# Designing a nanobody against the molybdopterin synthase sulfur carrier subunit

The target was the molybdopterin synthase sulfur carrier subunit of *Leeuwenhoekiella aequorea*.

Target sequence: MTITLKYFGQLAEVFETSEETRDLENINVTDLIKEISSGYDLDHIPYQIAVNQRIIDCNEQVNLNDGDTLALLPPFAGG

Starting nanobody, numbered sequentially along the chain: QVQLQESGGGLVQAGGSLRLSCAASGRTSSIYIVGWFRQAPGKEREFVAAISLEEGYTYDADSVKGRFAISRDNAKNTVYLQMNSLKPEDTAVYYCAAATPDAMSTRPGEYDYWGQGTQVTVSS

Modelled complex:
């Protein structure tokens, strides 16, 4: 399946792009975050995650479908 | 400044649906986030949902996730809260609020403008 990834704010600088696509097998958001963060030090960068413009909680299990967009955004209030 | 007017509240049976509207007027170009809060008798005001007006990103509280959906119509300066599968626990006065910082928040203190509220009552 093809997933669009969007990176906002500081995350666009870390990933050196604001958008990319990936072809993936069946995956949930948690596993995709682990895959894309491999090789980057995201432990010290706060962010929120959205699927198709809906911000999800860090422990929320969300399965991805073909054509979905996952976004990494600045955190809530304060930035 | 900015004025917010809620509408669409009322009495509904459990399992039913309502759609709330929040019409904004005044200097609406200065607001970036619109949220819905609710307050039941004897409780503190509780976050329900919020939307960013420019980018359309939404966040829902756990208690309403999957049942409520926030949306916007920027041409009408109006934000909606679609409430489905209503429960007696959803009974409250619902408030629309707007924030000038372009940063999503679940905290009432981060919102600069407030409507007067609309009553939603869900009978069992």
């Amino acid at each position: 399946m093809t997933i669009t990834l969007k990176y906002f704010g500081q995350l666009a600088e870390v990933f050196e792009t604001s958008e990319e696509t990936r072809d993936l097998e069946n995956i949930n958001v948690t596993d995709l975050i682990k895959e894309i963060s491999s090789g980057y030090d995201l432990d010290h960068i706060p962010y929120q995650i959205a699927v198709n413009q809906r911000i999800i909680d860090c422990n929320e299990q969300v399965n991805l479908n073909d054509g979905d967009t996952l976004a990494l955004l600045p955190p809530f209030a304060g930035g | 400044q900015v004025q917010l007017q809620e509408s669409g509240g009322g009495l509904v049976q459990a399992g039913g649906s309502l759609r709330l509207s929040c019409a904004a007027s005044g200097r609406t170009s200065s607001i970036y986030i619109v949220g819905w809060f609710r307050q039941a008798p004897g409780k503190e005001r509780e976050f329900v949902a919020a939307i960013s007006l420019e980018e359309g990103y939404t966040y829902d509280a756990d208690s309403v996730k999957g049942r409520f959906a926030i949306s916007r119509d920027n041409a009408k300066n109006t934000v909606y809260l679609q409430m489905n599968s209503l429960k007696p626990e959803d009974t409250a006065v619902y408030y629309c609020a707007a924030a000038t910082p372009d940063a999503m928040s679940t905290r009432p203190g981060e919102y600069d403008y407030w409507g007067q509220g609309t009553q939603v009552t869900v009978s069992s």

All structures and outcomes here came from computation, so "better" and "worse" describe predictions rather than measured affinities.

## CDR2 and the target's strands

The first mutant was Y57F. Binder Y57, in CDR2, lay against target strand residues F8, A50, A71 and L73 and loop residue Q53. Computed binding went up, and this became the working design. F57 kept those contacts and added target I55. This mostly nonpolar patch probably suited a ring without a hydroxyl, which is costly to bury unpaired.

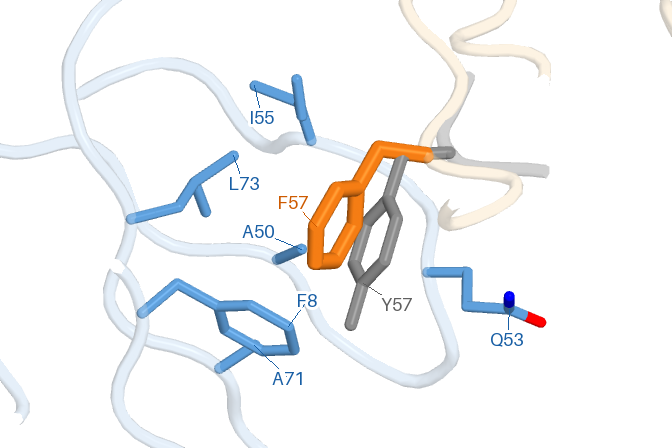
Y57F beside target F8, A50, Q53, I55, A71 and L73, with the old side chain gray, the new one orange and target residues blue. Each close-up shows one of several predicted models, with close polar atoms joined by dashes; some don't hold up in repeat predictions, and the text doesn't count them.

## The binder loops and the target's tail

In S52T/S105A/R107K, CDR2's S52 had no stable contact, while in CDR3, S105 hydrogen-bonded to the target's A77 backbone and R107 touched target G78. The mutant underperformed in silico. T52 reached target F76, but A105 only grazed it, K107 disengaged, and binder M104 lost its backbone hydrogen bond with A77. A looser hold on the target's C-terminal tail may explain the decline.

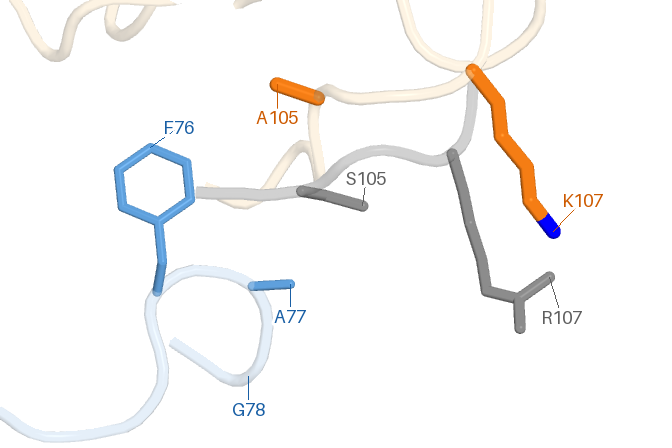
S105A and R107K near target F76, A77 and G78.

F57L/A103I/M104K altered the ring on the strand patch, an alanine that brushed target A77, and a methionine that contacted target I55 and F76. Computed binding fell steeply. No reliable pose emerged; losing the ring or placing a charge on nonpolar residues could each have been costly.

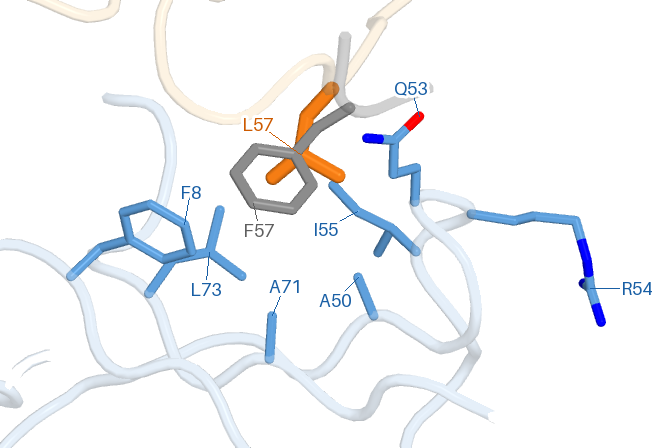
F57L among target F8, A50, Q53, R54, I55, A71 and L73.

A99R/T100L/A103L stayed within CDR3, where A99 and T100 had no persistent contacts and A103 brushed target A77. It was predicted to bind much more tightly and became the working design. L103 nestled against target P74 and A77, R99 skimmed A77, and L100 made no lasting contact. Added nonpolar packing by leucine was a plausible cause, though no mutant isolated it.

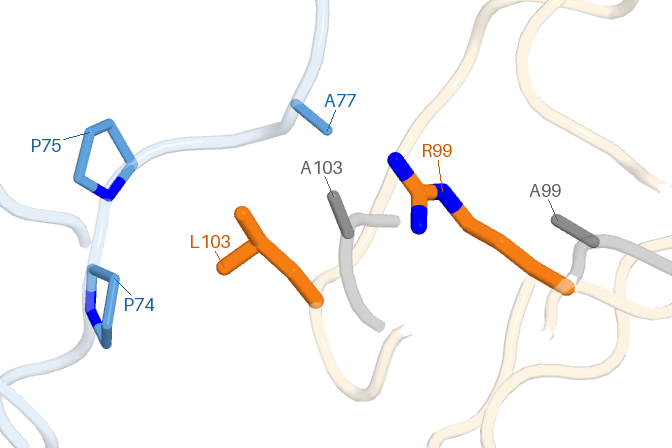
A103L and A99R near target P74, P75 and A77.

## Around the CDR2 turn and the CDR3 contacts

G56D/F57I/Y59V replaced a glycine that grazed target Q53, the ring on the strand patch, and a tyrosine that touched target I55 and F76 and hydrogen-bonded to D57. The combination was predicted to be severely damaging. Its placement was uncertain, but smaller, branched side chains would probably cover less surface than the rings had.

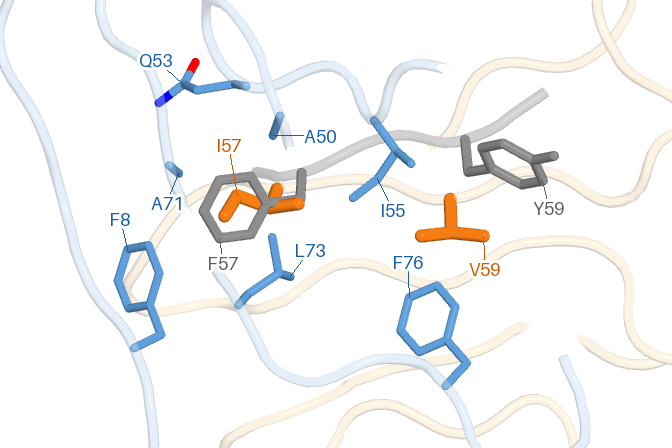
F57I and Y59V with target F8, A50, Q53, I55, A71, L73 and F76.

Of the residues changed in I33V/L53W/S105A, only S105 engaged the target, through contact and a hydrogen bond with A77; binder I33 (CDR1) and L53 (CDR2) did not. Computed binding dropped sharply. V33 and W53 also stayed clear, A105 barely reached A77, and binder R107 traded its hydrogen bond to target G78 for contact with G79. The bulky tryptophan might have disturbed the loops indirectly, but the contacts did not settle the cause.

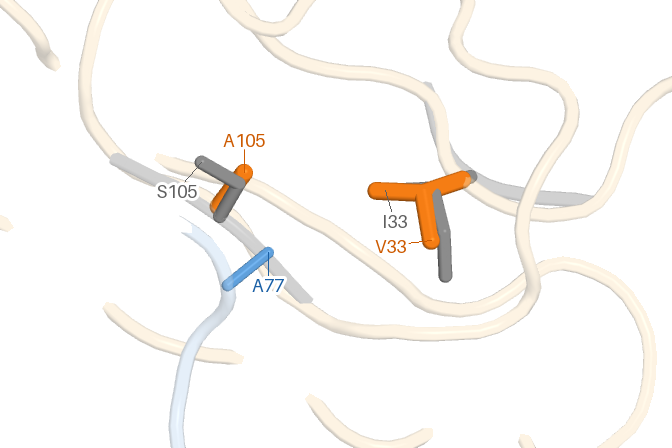
S105A and I33V, shown with target A77.

G56Q/L103F/S105Y enlarged binder residues next to target Q53, P74/A77 and A77, respectively. It was predicted to destabilize the complex greatly. The model could not place it with confidence, perhaps because the larger side chains crowded the interface.

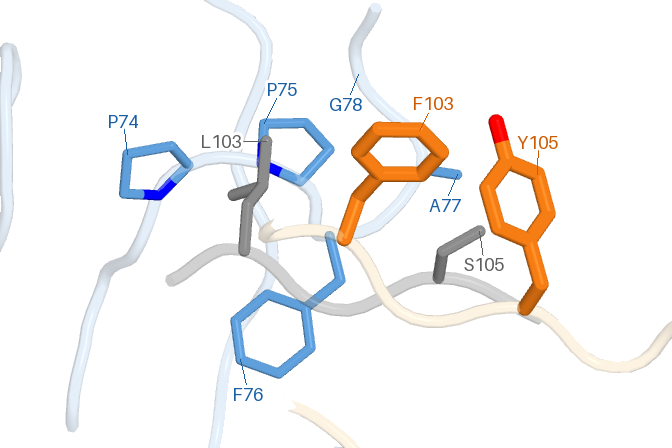
L103F and S105Y along target P74, P75, F76, A77 and G78.

E55T/G56R/F57V changed three consecutive CDR2 residues: E55 made a backbone hydrogen bond to target Q53, G56 grazed Q53, and F57 covered the strand patch. This mutant badly underperformed in silico. It had no dependable pose. Valine may have underfilled the patch, and the turn may have needed glycine's backbone freedom.

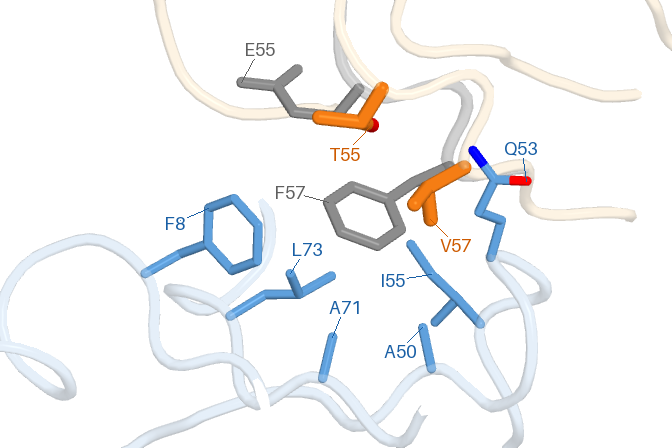
F57V and E55T, overlaid on the working design's pose, with target F8, A50, Q53, I55, A71 and L73.

E55F/G56L/F57W put bulky hydrophobic residues at those same positions, beside target Q53 and the strand patch. Predicted binding was far weaker. No convincing arrangement was found, suggesting that hydrophobicity could not substitute for shape, although tryptophan was never tested alone.

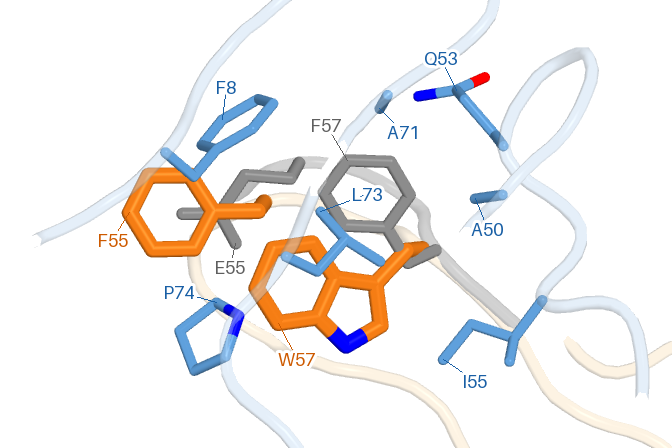
F57W and E55F with target F8, A50, Q53, I55, A71, L73 and P74.

F57L/L103E/S105L altered the ring on the strands, the leucine against target P74 and A77, and the serine bonded to A77. It was predicted to be highly damaging. With the pose unresolved, ring loss and a charge at a nonpolar contact were only candidate explanations.

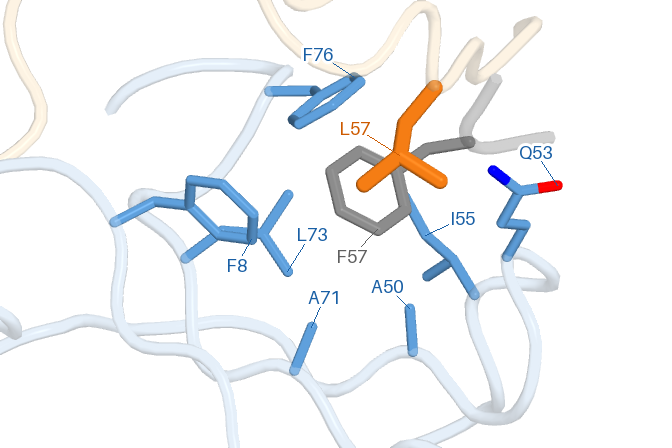
F57L with target F8, A50, Q53, I55, A71, L73 and F76.

In G56A/S105N/T106Q, the original binder residues grazed target Q53, bonded to A77 and rested on F76, respectively. Computed binding went down by a large margin. The pose shifted: A56 still brushed Q53, but N105 and Q106 disengaged, F57 left target I55, and L103 left P74 and A77. Binder I33 and A50 now met F76, and binder F47 met A77, apparently without making up the loss.

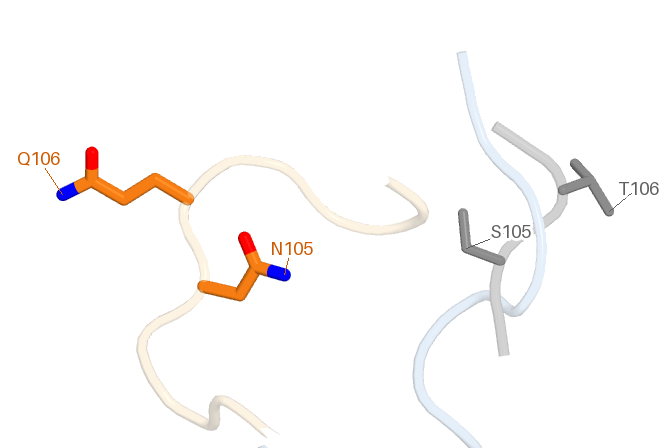
S105N and T106Q, with the earlier binder overlaid on the mutant's pose and no target residue near enough to draw.

## The loops and their polar contacts

Y32G/P101G/S105A changed Y32 in CDR1 and P101 in CDR3, neither in steady contact, and the serine bonded to target A77. The mutant outperformed the working design in silico and replaced it. The glycines made no stable contacts, A105 only skimmed A77, and binder R107 stopped packing against target G78 while keeping its backbone hydrogen bond. The contacts did not explain the gain; the glycines may have let the loops settle differently. S105A had now appeared in both weaker and stronger mutants, so its hydrogen bond was evidently not essential.

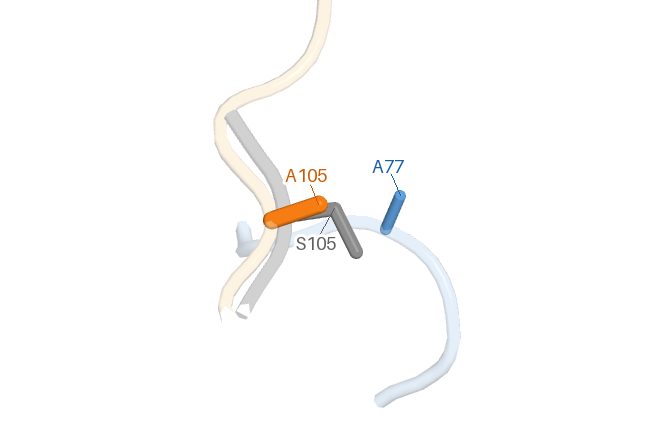
S105A beside target A77.

Y59L/A105S/E110D changed the tyrosine contacting target I55, D57 and F76, restored serine near A77, and shortened a CDR3 glutamate that lay against A77. It was predicted to bind far more weakly. L59 kept I55 and F76 but lost D57, as did binder K65, whose salt bridge disappeared. Binder L103 left target P74, T106 left F76, and D110 only grazed A77. S105 and R107 regained packing with A77 and G78, but the losses, particularly around D57, probably outweighed this.

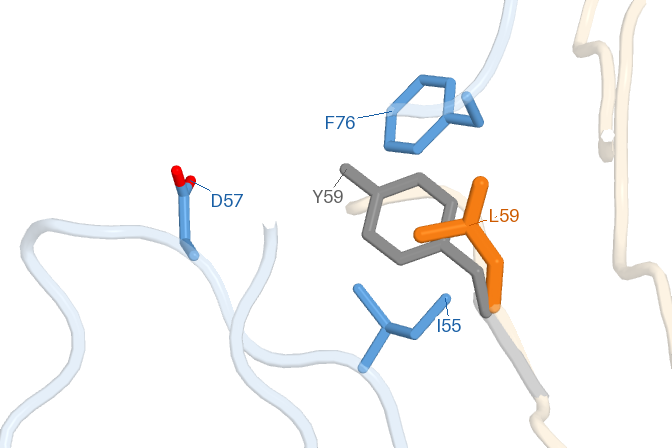
Y59L with target I55, D57 and F76.

R99W/R107Y/E110Y introduced aromatics where binder R99 skimmed target A77, R107 hydrogen-bonded to the G78 backbone and E110 touched A77. Computed binding went down. W99 and Y110 both lay against A77, and Y110 bonded to G78, while Y107 disengaged. These contacts offered no clear reason for the decline.

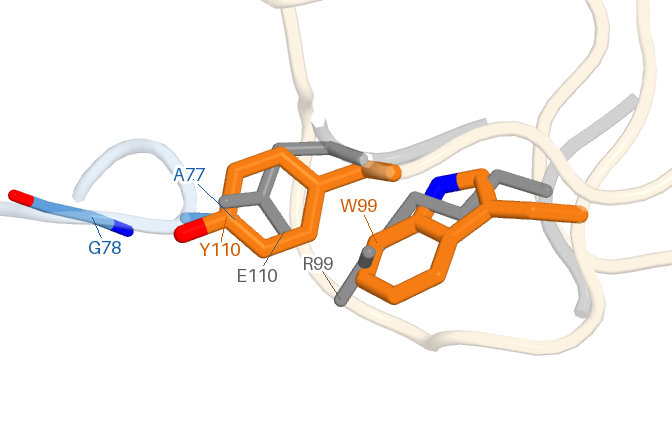
E110Y and R99W near target A77 and G78.

## The CDR2 strand and the nonpolar patch

F57K/T58I/Y59N replaced both CDR2 rings, which covered the strand patch and target I55, D57 and F76, along with T58, whose backbone hydrogen-bonded to target Q53 and I55. It was predicted to destabilize the complex severely. No trustworthy pose resulted; lysine on a nonpolar surface and the loss of tyrosine's reach were likely liabilities.

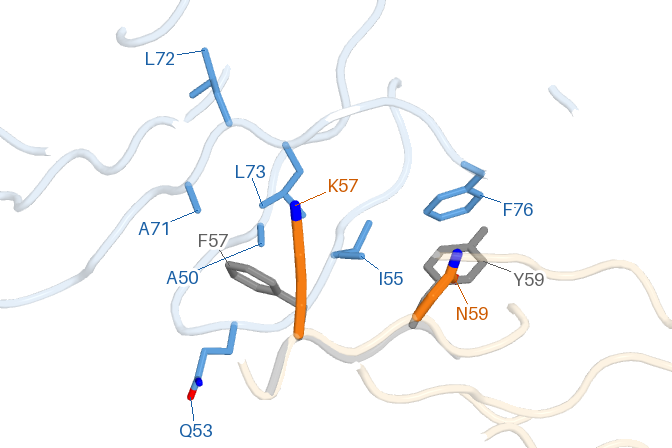
F57K and Y59N, overlaid on the working design's pose, with target A50, Q53, I55, A71, L72, L73 and F76.

F57N changed only the ring that contacted target F8, A50, Q53, I55, A71 and L73. Computed binding fell drastically. The model no longer placed the binder reliably, and here a single mutation was responsible. A small polar amide presumably could not replace the ring's broad hydrophobic contact.

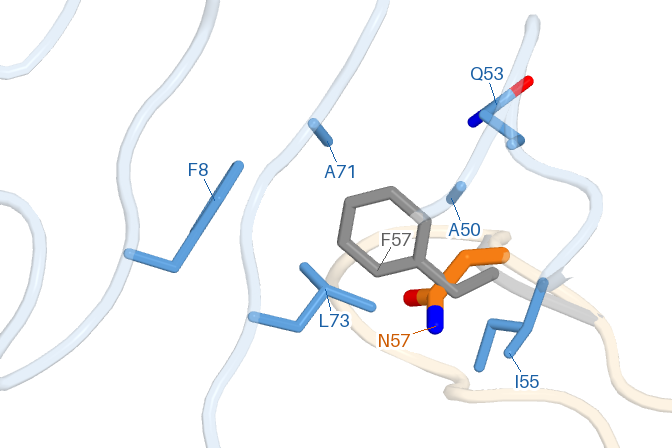
F57N, overlaid on the working design's pose, with target F8, A50, Q53, I55, A71 and L73.

## What the target wants

The best design carried Y32G/Y57F/A99R/T100L/P101G/A103L/S105A. It had a confidently modelled interface and was predicted to bind much more tightly than the starting nanobody.

Final sequence: QVQLQESGGGLVQAGGSLRLSCAASGRTSSIGIVGWFRQAPGKEREFVAAISLEEGFTYDADSVKGRFAISRDNAKNTVYLQMNSLKPEDTAVYYCAARLGDLMATRPGEYDYWGQGTQVTVSS

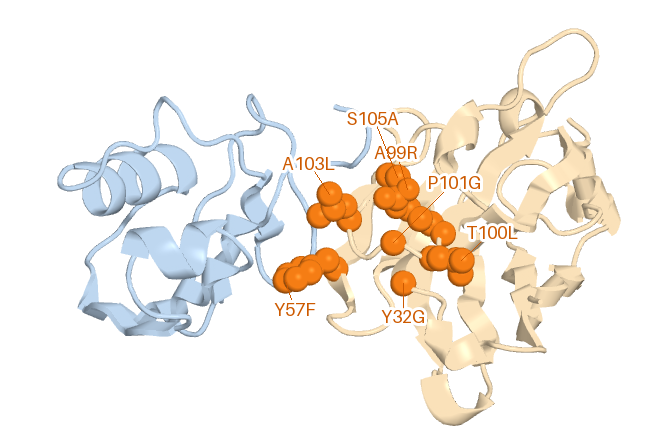
The final complex, with the target pale blue, the binder pale orange and side chains that differ from the start as orange spheres.

The predictions most clearly favored phenylalanine at binder position 57, covering the patch around target F8, A50, A71 and L73. Beside it, they favored keeping the backbone hydrogen bonds of binder E55 and T58 to the target's Q53–I55 segment, with Y59 and K65 engaging target D57. Along the target's tail, they favored medium-sized nonpolar side chains: binder L103 against P74 and A77, and M104 against I55 and F76, with its backbone bonded to A77. Binder T106, R107 and E110 completed that contact, and position 105 worked as a small residue, alanine or serine.

The predictions disfavored a small polar residue at binder position 57. Other nonaromatic residues or tryptophan there, replacements for G56 or Y59, charges at 103 or 104, and larger residues at 105 also fared poorly, but only in combinations, so their individual costs remained uncertain.